Side-chain substitutions in a minibinder for the ribonuclease P protein

The starting design is an 88-residue helical minibinder, and the modelling cannot settle on how it sits against its target, the protein component of ribonuclease P from Clostridia. Every structure and binding outcome described here comes from computation, and none has been measured.

Target sequence: MMRFTATLKMNYEFARVYHKGKYAANRYVVVHYLKKKTPGNRLGVSCSRKVKGSVRRNRRKRLLRESYRLLEPGLEQGYDIVLIARDWREDPGCAAVADDIARTMRRIGLMKDRTPRARDDGEGNRDGKQNPAGDNPVL

Starting binder sequence: NEEEGDEAFAKMVQGVAKFSINIMDEAIEALEKGEEPEDLDEEEIENMTQFLEGEDIYFDLDDEEEKELIEVYKKKLKKVKKLYKEFQ

Predicted complex (target, then binder):
Amino acid sequence: MMRFTATLKMNYEFARVYHKGKYAANRYVVVHYLKKKTPGNRLGVSCSRKVKGSVRRNRRKRLLRESYRLLEPGLEQGYDIVLIARDWREDPGCAAVADDIARTMRRIGLMKDRTPRARDDGEGNRDGKQNPAGDNPVL
Amino acid sequence: NEEEGDEAFAKMVQGVAKFSINIMDEAIEALEKGEEPEDLDEEEIENMTQFLEGEDIYFDLDDEEEKELIEVYKKKLKKVKKLYKEFQ
């Protein structure tokens, strides 16, 4: 269980992320993400439909969760996230999958290591200093 | 439960696709009459397009029923995009 991330549990929660959110694909993973109004992240994991068999699918889901856990402290908060393992032939290992997720997260702006310029103090998780609330919430 | 969740997830995705096809059918009917569709706009067309970009992730393309479902979805989306552009 992650320290800063809850689990997406209901199918409608996954469906919302897929239909209302954005996505980015990389070599080993696809990342779907949806900004939400409440603090914290929620994580769901899945596999490409090309991956057959419950043993193979569950092994990939476990690898995704382990890789996400390594990155979790560095992620922006306030998102519902679905990670999808692509149909790699051989297990790339936790390090390779985590790197793939991190590169993707950085590309889409979900990594905290973005340093604001002097005119913006959104660095870190300061209370009361956030993006404007209620302006253009995700549909 | 991950194993049970995969099958339920697949059925949920198929249901969403079927629902979207019904929306597109109603929109096509309206657009062919020269009327603006009630349940479809540019944002919904974009969402449907994004959903289709994951077809091989969400659908089992070896399953004939799922394969047929996604082909219908593609055909309807292509038609809606054409008619909507002409309507504007």
């Amino acid at each position: 269980m992650m320290r800063f991330t809850a689990t997406l549990k209901m199918n409608y929660e996954f469906a919302r992320v897929y239909h209302k959110g954005k996505y980015a694909a990389n070599r080993y993973v696809v990342v779907h993400y949806l900004k939400k109004k409440t603090p914290g992240n929620r994580l769901g994991v899945s596999c490409s439909r090309k991956v057959k068999g419950s043993v193979r699918r569950n092994r990939r889901k476990r690898l995704l969760r382990e890789s996400y856990r390594l990155l979790e402290p560095g992620l922006e908060q306030g998102y519902d996230i679905v990670l999808i393992a692509r149909d790699w032939r051989e297990d790339p290992g936790c390090a390779a999958v985590a790197d793939d997720i991190a590169r993707t997260m950085r590309r889409i702006g979900l990594m905290k290591d973005r340093t604001p310029r002097a005119r913006d103090d959104g660095e870190g998780n300061r209370d009361g200093k956030q993006n404007p609330a209620g302006d253009n919430p995700v549909l | 439960n991950e194993e049970e969740g995969d099958e339920a997830f697949a059925k949920m995705v198929q249901g969403v696709a079927k629902f979207s096809i019904n929306i597109m059918d109603e929109a096509i009917e309206a657009l062919e009459k020269g009327e603006e569709p009630e349940d479809l706009d540019e944002e919904e067309i974009e969402n449907m397009t994004q959903f289709l970009e994951g077809e091989d992730i969400y659908f089992d393309l070896d399953d004939e029923e799922e394969k047929e479902l996604i082909e219908v979805y593609k055909k309807k989306l292509k038609k809606v995009k054409k008619l909507y552009k002409e309507f504007q």

Each trial makes one or two substitutions in the reference, meaning the best design so far, and is compared with it. Residues belong to the binder unless they are identified as the target's.

The first trial puts tryptophan in place of Asn47, in helix 2, and tyrosine in place of Asp60, in a loop. The pair is predicted to be harmful. Neither design has a reliable placement on the target, so contacts cannot explain the difference. The starting design remains the reference.

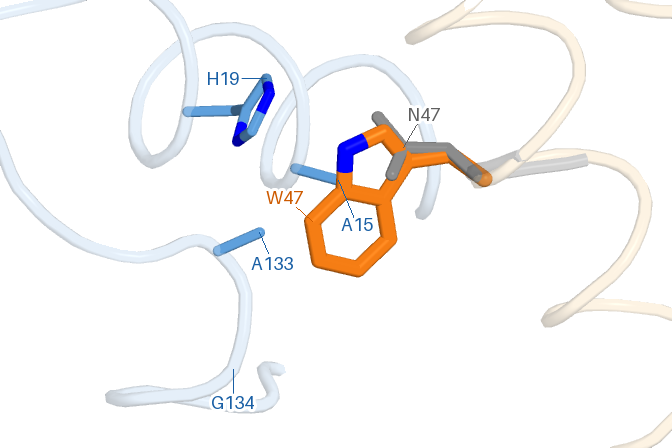
Tryptophan in place of Asn47 near target Ala15 and His19, with the old binder laid onto the new pose, the old side chain gray, the new one orange and target residues blue. Throughout, dashed lines are the polar contacts of just the one model drawn; the text goes by what most predictions agree on, which may be fewer bonds.

With isoleucine in place of Glu43, in helix 2, predicted binding is about the same. Trading a charge for a branched hydrocarbon gives this position no consistent contact with the target, and the substitution is not kept.

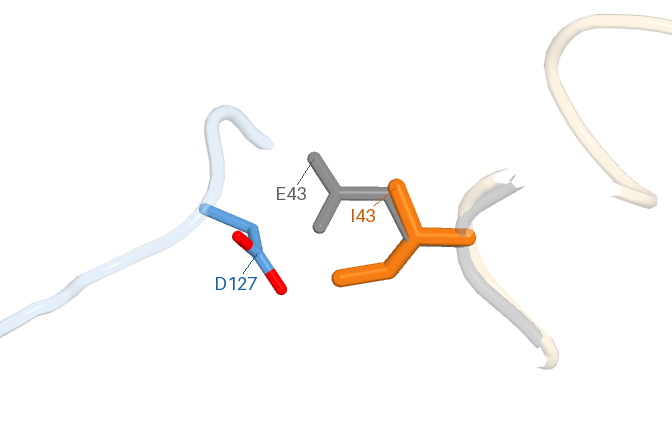
Isoleucine in place of Glu43, with target Asp127 drawn and the old binder laid onto the new pose.

Next comes methionine in place of Glu4, in the loop before helix 1, and the modelled interaction gets much stronger. Where the glutamate had no dependable placement, methionine rests against target Met10, Asn11 and Phe14. A flexible nonpolar chain probably suits this largely hydrophobic patch better than a carboxylate, which is costly to remove from water. This design becomes the reference.

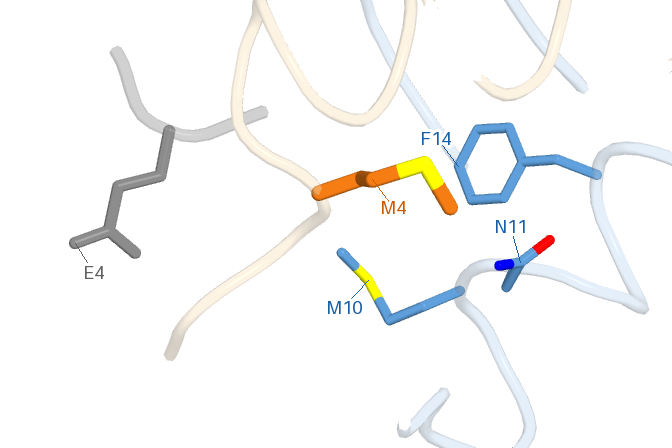
Methionine in place of Glu4 beside target Met10, Asn11 and Phe14, with the old binder laid onto the new pose.

Phenylalanine in place of the new Met4 is predicted to be very harmful. The packing against target Met10, Asn11 and Phe14 gives way to a glancing touch on Asn11. Hydrophobicity alone seems insufficient here: methionine can bend to follow a surface that a rigid ring may not fit. Met4 stays.

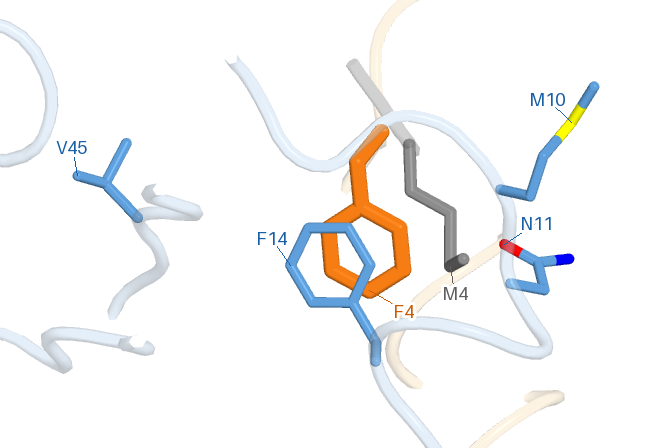
Phenylalanine in place of Met4, with target Met10, Asn11, Phe14 and Val45.

With alanine in place of Glu43 and valine in place of the loop residue Phe59, the modelled interface deteriorates sharply. Position 43 loses a marginal contact with target Lys22, while position 59 only grazes target Arg49 both before and after. These small changes do not explain so large a loss, and neither substitution is kept.

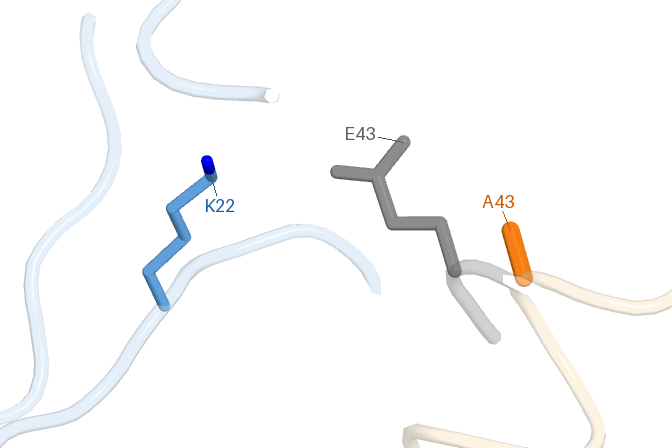
Alanine in place of Glu43, with target Lys22.

The next trial puts asparagine in place of Glu53 and leucine in place of Gly54, both in helix 2. The design is predicted to bind better. Neither old residue held a steady contact, whereas Asn53 hydrogen-bonds to target Tyr23 and Leu54 packs against it. The backbone of Gln50 also gains a hydrogen bond to that tyrosine. Engaging this target strand apparently outweighs the lost packing of Phe51 on target Tyr18 and of Tyr58 on target Ile84. The credit cannot be divided, and both substitutions enter the reference.

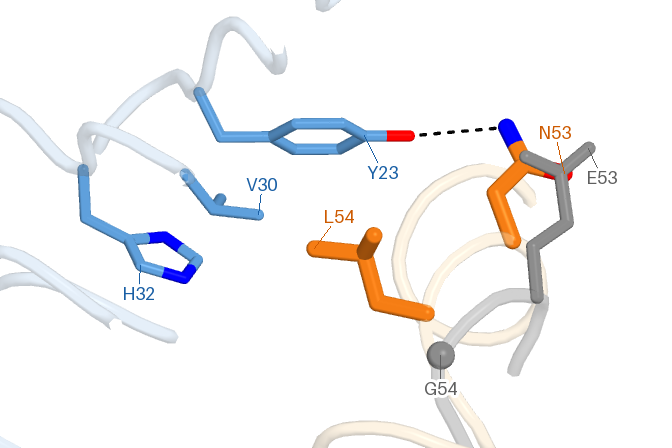
Leucine in place of Gly54 and asparagine in place of Glu53, with target Tyr23, Val30 and His32.

Asparagine in place of Glu42 and threonine in place of Tyr58, again in helix 2, improve the modelled interface greatly. Position 42 has no steady partner in either form. Tyr58 packed against target Tyr18 and His32, hydrogen-bonded to that histidine and made a backbone hydrogen bond to target Arg49, while threonine merely brushes target Tyr18 and Arg49. The gains appear elsewhere: Glu44 forms a salt bridge with target Lys20, Gln50 adds a hydrogen bond to target Tyr23, and Phe51 returns to target Tyr18. Removing a bulky ring may let the helix settle more favorably, although neither substitution is tested alone. Both are carried forward.

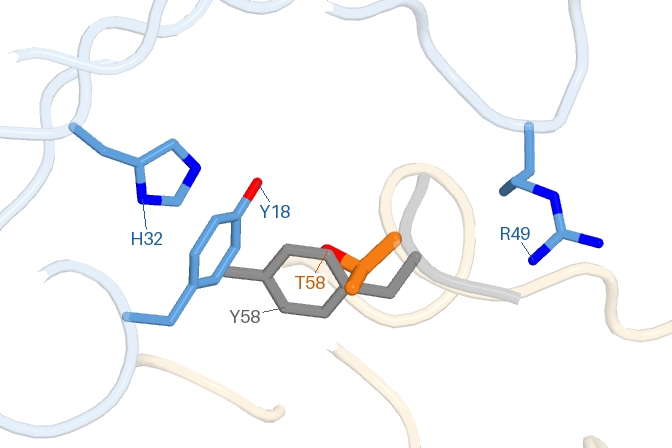
Threonine in place of Tyr58, with target Tyr18, His32 and Arg49.

In helix 1, glutamine in place of Met12 and alanine in place of Val13 make the modelled interaction much weaker. Met12 lay against target Asn11, Phe14, Ala15 and Tyr18; glutamine keeps the first two and hydrogen-bonds to the asparagine. Alanine hardly reaches target Tyr18, where Val13 packed. Val16 also loses that ring, and Gln50 loses a hydrogen bond to target Tyr23. The new polar contact seems a poor exchange for nonpolar coverage of the target helix, and the reference stands.

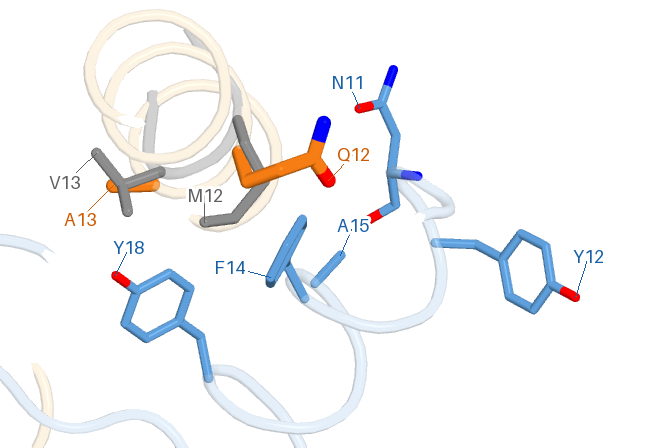
Glutamine in place of Met12 and alanine in place of Val13, with target Asn11, Phe14, Ala15 and Tyr18.

A design with leucine in place of Glu3, in the opening loop, and isoleucine in place of Phe19, in helix 1, is predicted to bind worse. Leucine lies against target Lys9 but gives up the glutamate's packing and salt bridge with target Arg65. Isoleucine fails to hold the ring's contact with target His19, and the Gln50 hydrogen bond to target Tyr23 goes again. Any of these losses could matter, and the pair is dropped.

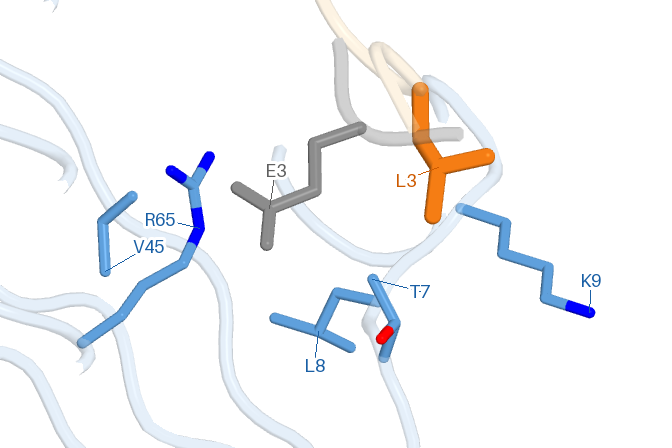
Leucine in place of Glu3, with target Thr7, Lys9 and Arg65.

Histidine in place of Asp56, in helix 2, is predicted to be harmless but brings no clear gain. The aspartate packed against target Lys50 and formed a salt bridge with it, while histidine only skims target Ser48 and Lys50. That bridge may contribute little, as is common when charges remain exposed to water. The reference keeps Asp56.

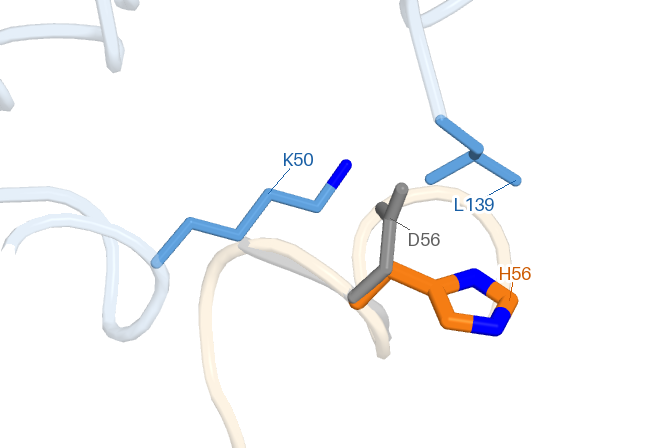
Histidine in place of Asp56, with target Lys50 and Leu139.

With lysine in place of Leu54, the modelled interaction gets far weaker. Lysine still packs against target Tyr23 and even adds a hydrogen bond to target His32. A likely explanation is that this bond does not repay the cost of partly burying a charge where leucine sat. Leu54 is retained.

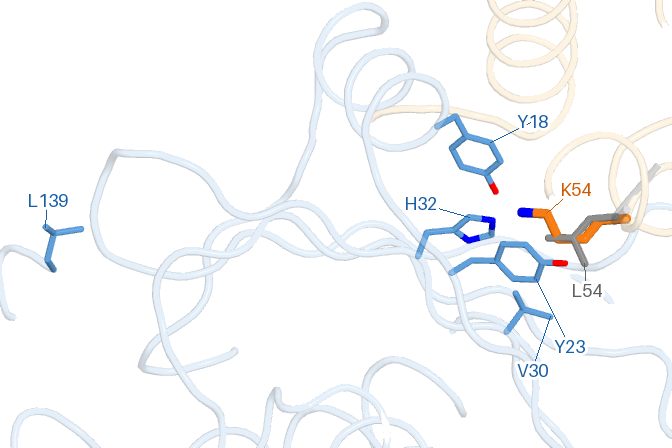
Lysine in place of Leu54, with target Tyr23, Val30 and His32.

Tyrosine in place of Phe9, in helix 1, is predicted to be harmful. Phenylalanine nestles among target Phe14, Tyr18, Ser46, Val82 and Ile84. Tyrosine gains a hydrogen bond to target Tyr18 but loses the valine and isoleucine, and the Gln50 bond to target Tyr23 disappears. The added hydroxyl probably keeps the ring from seating against those nonpolar strand residues, so Phe9 stays.

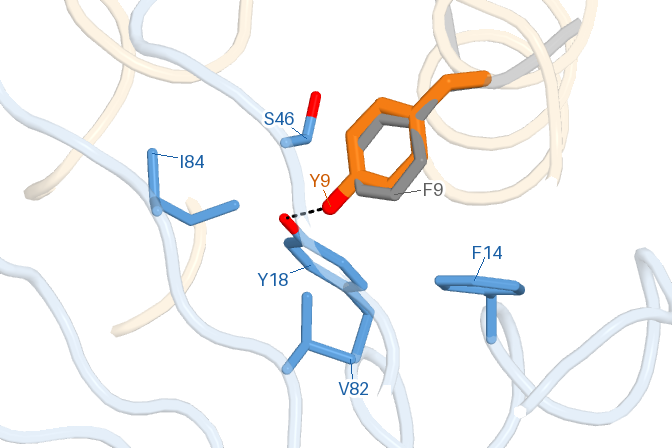
Tyrosine in place of Phe9, with target Phe14, Tyr18, Ser46, Val82 and Ile84.

The following trial has asparagine in place of Val16, in helix 1, and leucine in place of Asn47. The modelled interface deteriorates badly. Valine packed against target Ala15, Tyr18 and His19, which the polar asparagine scarcely meets. Leu47 turns faint contacts around target Lys20 into packing on that lysine, while Gln50 loses its bond to target Tyr23. Lost packing at position 16 is a plausible cause, though it is not isolated. Both substitutions are discarded.

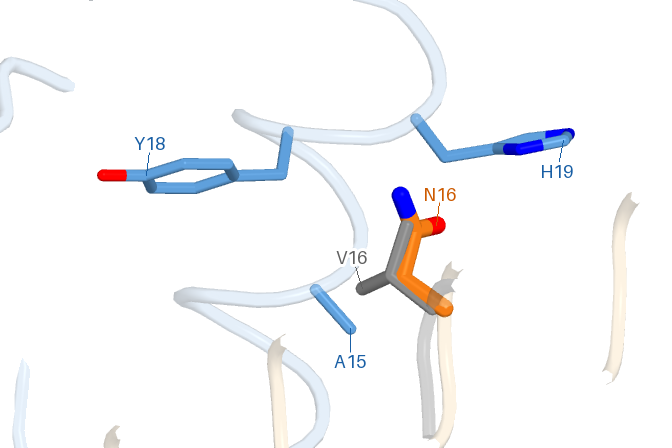
Asparagine in place of Val16, with target Ala15, Tyr18 and His19.

Given leucine in place of Met24, in helix 1, the design is predicted to bind much worse. Neither side chain has a lasting target contact, so there is no direct explanation. The Gln50 hydrogen bond to target Tyr23 is lost, which might reflect a shift in how the binder's own helices pack. Met24 remains.

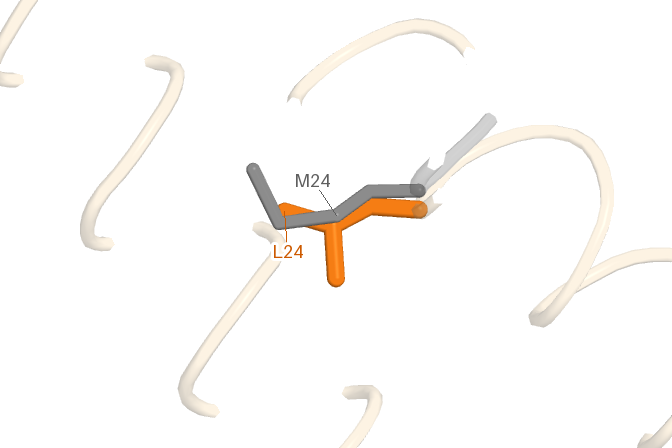
Leucine in place of Met24, with no target residue close enough to be drawn.

Arginine in place of Glu3, together with leucine in place of Phe59, is predicted to be very harmful. Arg3 rests on target Lys9, but puts a positive charge near target Arg65 where there was a salt bridge. Position 59 still only grazes target Arg49. Val13 and Val16 both lose their packing on target Tyr18, and Val16 also leaves target His19. Charge repulsion may be displacing helix 1, although the leucine could contribute too. The reference is unchanged.

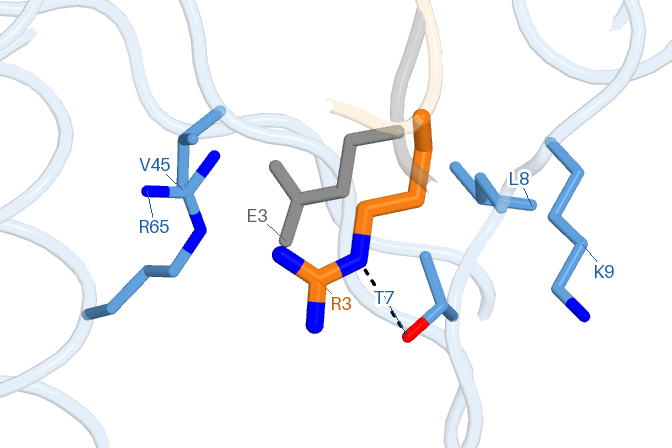
Arginine in place of Glu3, with target Thr7, Lys9 and Arg65.

With leucine in place of Val16 and isoleucine in place of Glu46, in helix 2, the modelled interaction gets weaker. Leu16 keeps target Tyr18 and His19 but loses target Ala15, and position 46 has no steady contact either way. Asn47 gains a hydrogen bond to the backbone of target His19, while Phe9 loses target Ile84 and Gln50 its bond to target Tyr23. The longer leucine may fit less snugly than valine, but its share is uncertain. Neither substitution is kept.

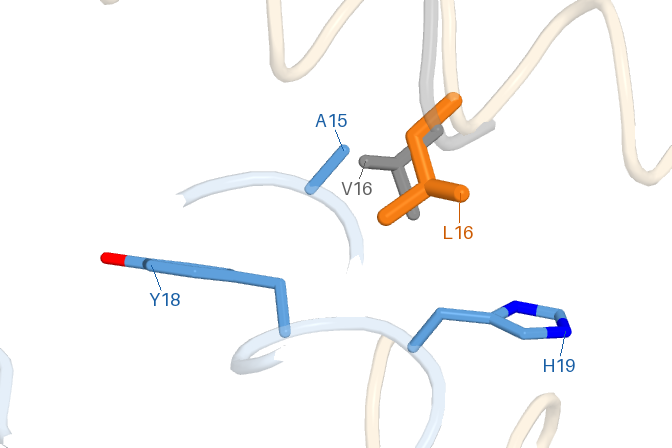
Leucine in place of Val16, with target Ala15, Tyr18 and His19.

Isoleucine in place of Gln50 and tryptophan in place of Leu54 give a design predicted to bind far worse. Tryptophan extends beyond target Tyr23 to target Ala25 and Val30, while isoleucine replaces the hydrogen bonds between Gln50 and that tyrosine with simple packing. Broader nonpolar contact may not make up for those bonds, or the large ring may sit awkwardly. The pair is set aside.

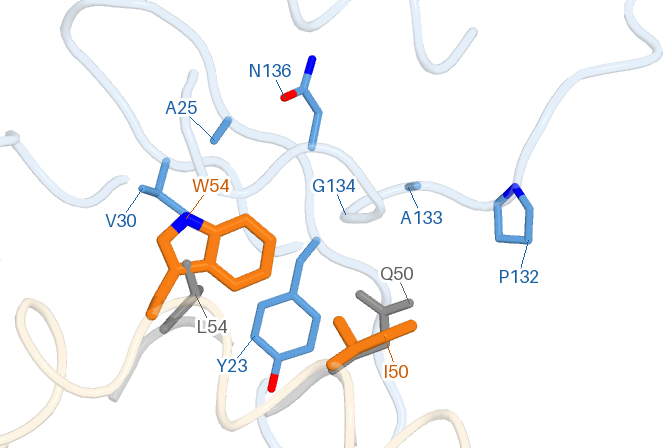
Tryptophan in place of Leu54 and isoleucine in place of Gln50, with target Tyr23, Ala25 and Val30.

Another trial puts tryptophan in place of Glu2, in the opening loop, and valine in place of Leu54. The modelled interface deteriorates greatly. Tryptophan packs against target Lys9, which the glutamate hardly reached. Valine keeps contact with target Tyr23 and Asn53 now packs there too, but Gln50 loses a hydrogen bond to it. Valine is shorter than leucine and less comfortable in a helix, which may matter, though the contacts do not single out either substitution. The reference stays as it is.

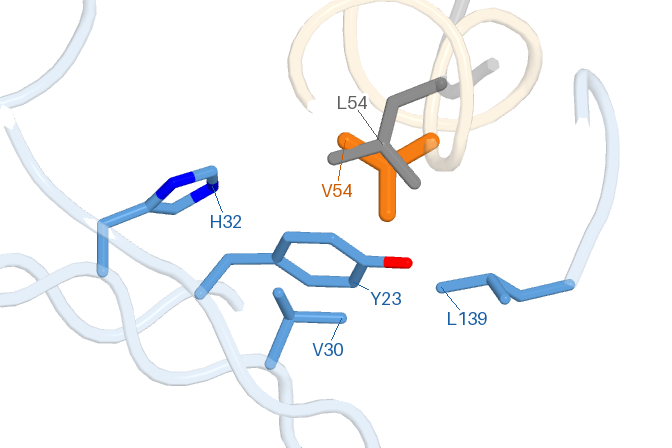
Valine in place of Leu54, with target Tyr23, Val30 and His32.

Phenylalanine in place of Val16 and threonine in place of Phe19 make the modelled interaction much weaker. Phe16 holds target Tyr18 and His19 but not Ala15, and Thr19 lets go of that histidine. Asp60 gains packing on target Arg49, yet the Glu44 salt bridge to target Lys20 and the Gln50 bond to target Tyr23 both vanish. Moving bulk along helix 1 may disturb how helix 2 meets the target. Neither substitution is carried forward.

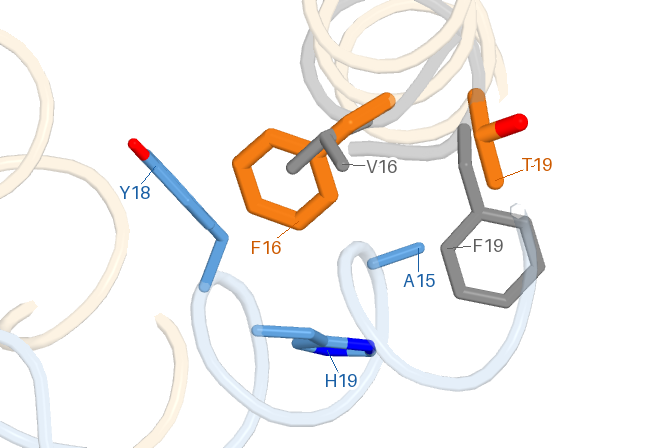
Phenylalanine in place of Val16 and threonine in place of Phe19, with target Ala15, Tyr18 and His19.

The best design overall is the reference established in the seventh trial, carrying Met4, Asn42, Asn53, Leu54 and Thr58. It is predicted to bind far better than the starting design, and its interface is modelled with confidence.

Final binder sequence: NEEMGDEAFAKMVQGVAKFSINIMDEAIEALEKGEEPEDLDNEEIENMTQFLNLEDITFDLDDEEEKELIEVYKKKLKKVKKLYKEFQ

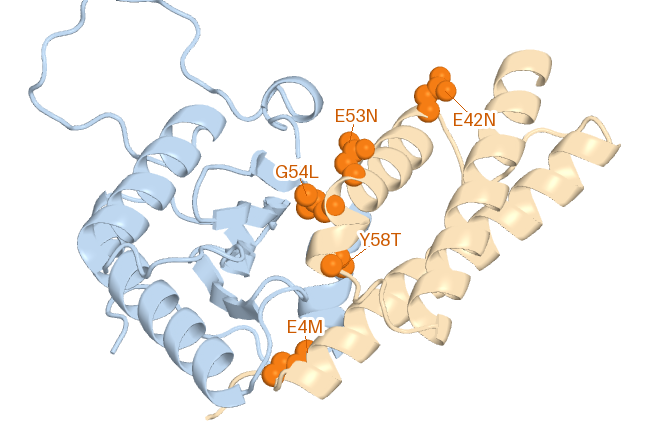
The whole final complex, with the target pale blue, the binder pale orange and the side chains that differ from the start as orange spheres.

Against this target, the predictions favor a closely fitted nonpolar face over the target helix that carries Asn11, Phe14, Ala15, Tyr18 and His19. The binder supplies it with flexible methionines at positions 4 and 12, compact valines at 13 and 16, and phenylalanines at 9, 19 and 51, with Phe9 also reaching target Val82 and Ile84. At target Tyr23 they favor leucine at 54 for packing and glutamine at 50 for hydrogen bonding. A small residue at 58 may help, though threonine appears only together with Asn42.

Around this core, acidic side chains meet the target's positive charges: Glu3 with Arg65, Asp6 with Arg57 and Lys61, Glu44 with Lys20, Asp60 with Lys52 and Glu66 with Arg49. The bridge from Asp56 to target Lys50 appears dispensable. The predictions disfavor phenylalanine at 4, a hydroxyl on the ring at 9, lysine at 54 and leucine at 24, even though that last position has no steady target contact. Paired substitutions also suggest avoiding polar residues at 12 and 16, extra bulk at 16, and loss of the negative charge at 3.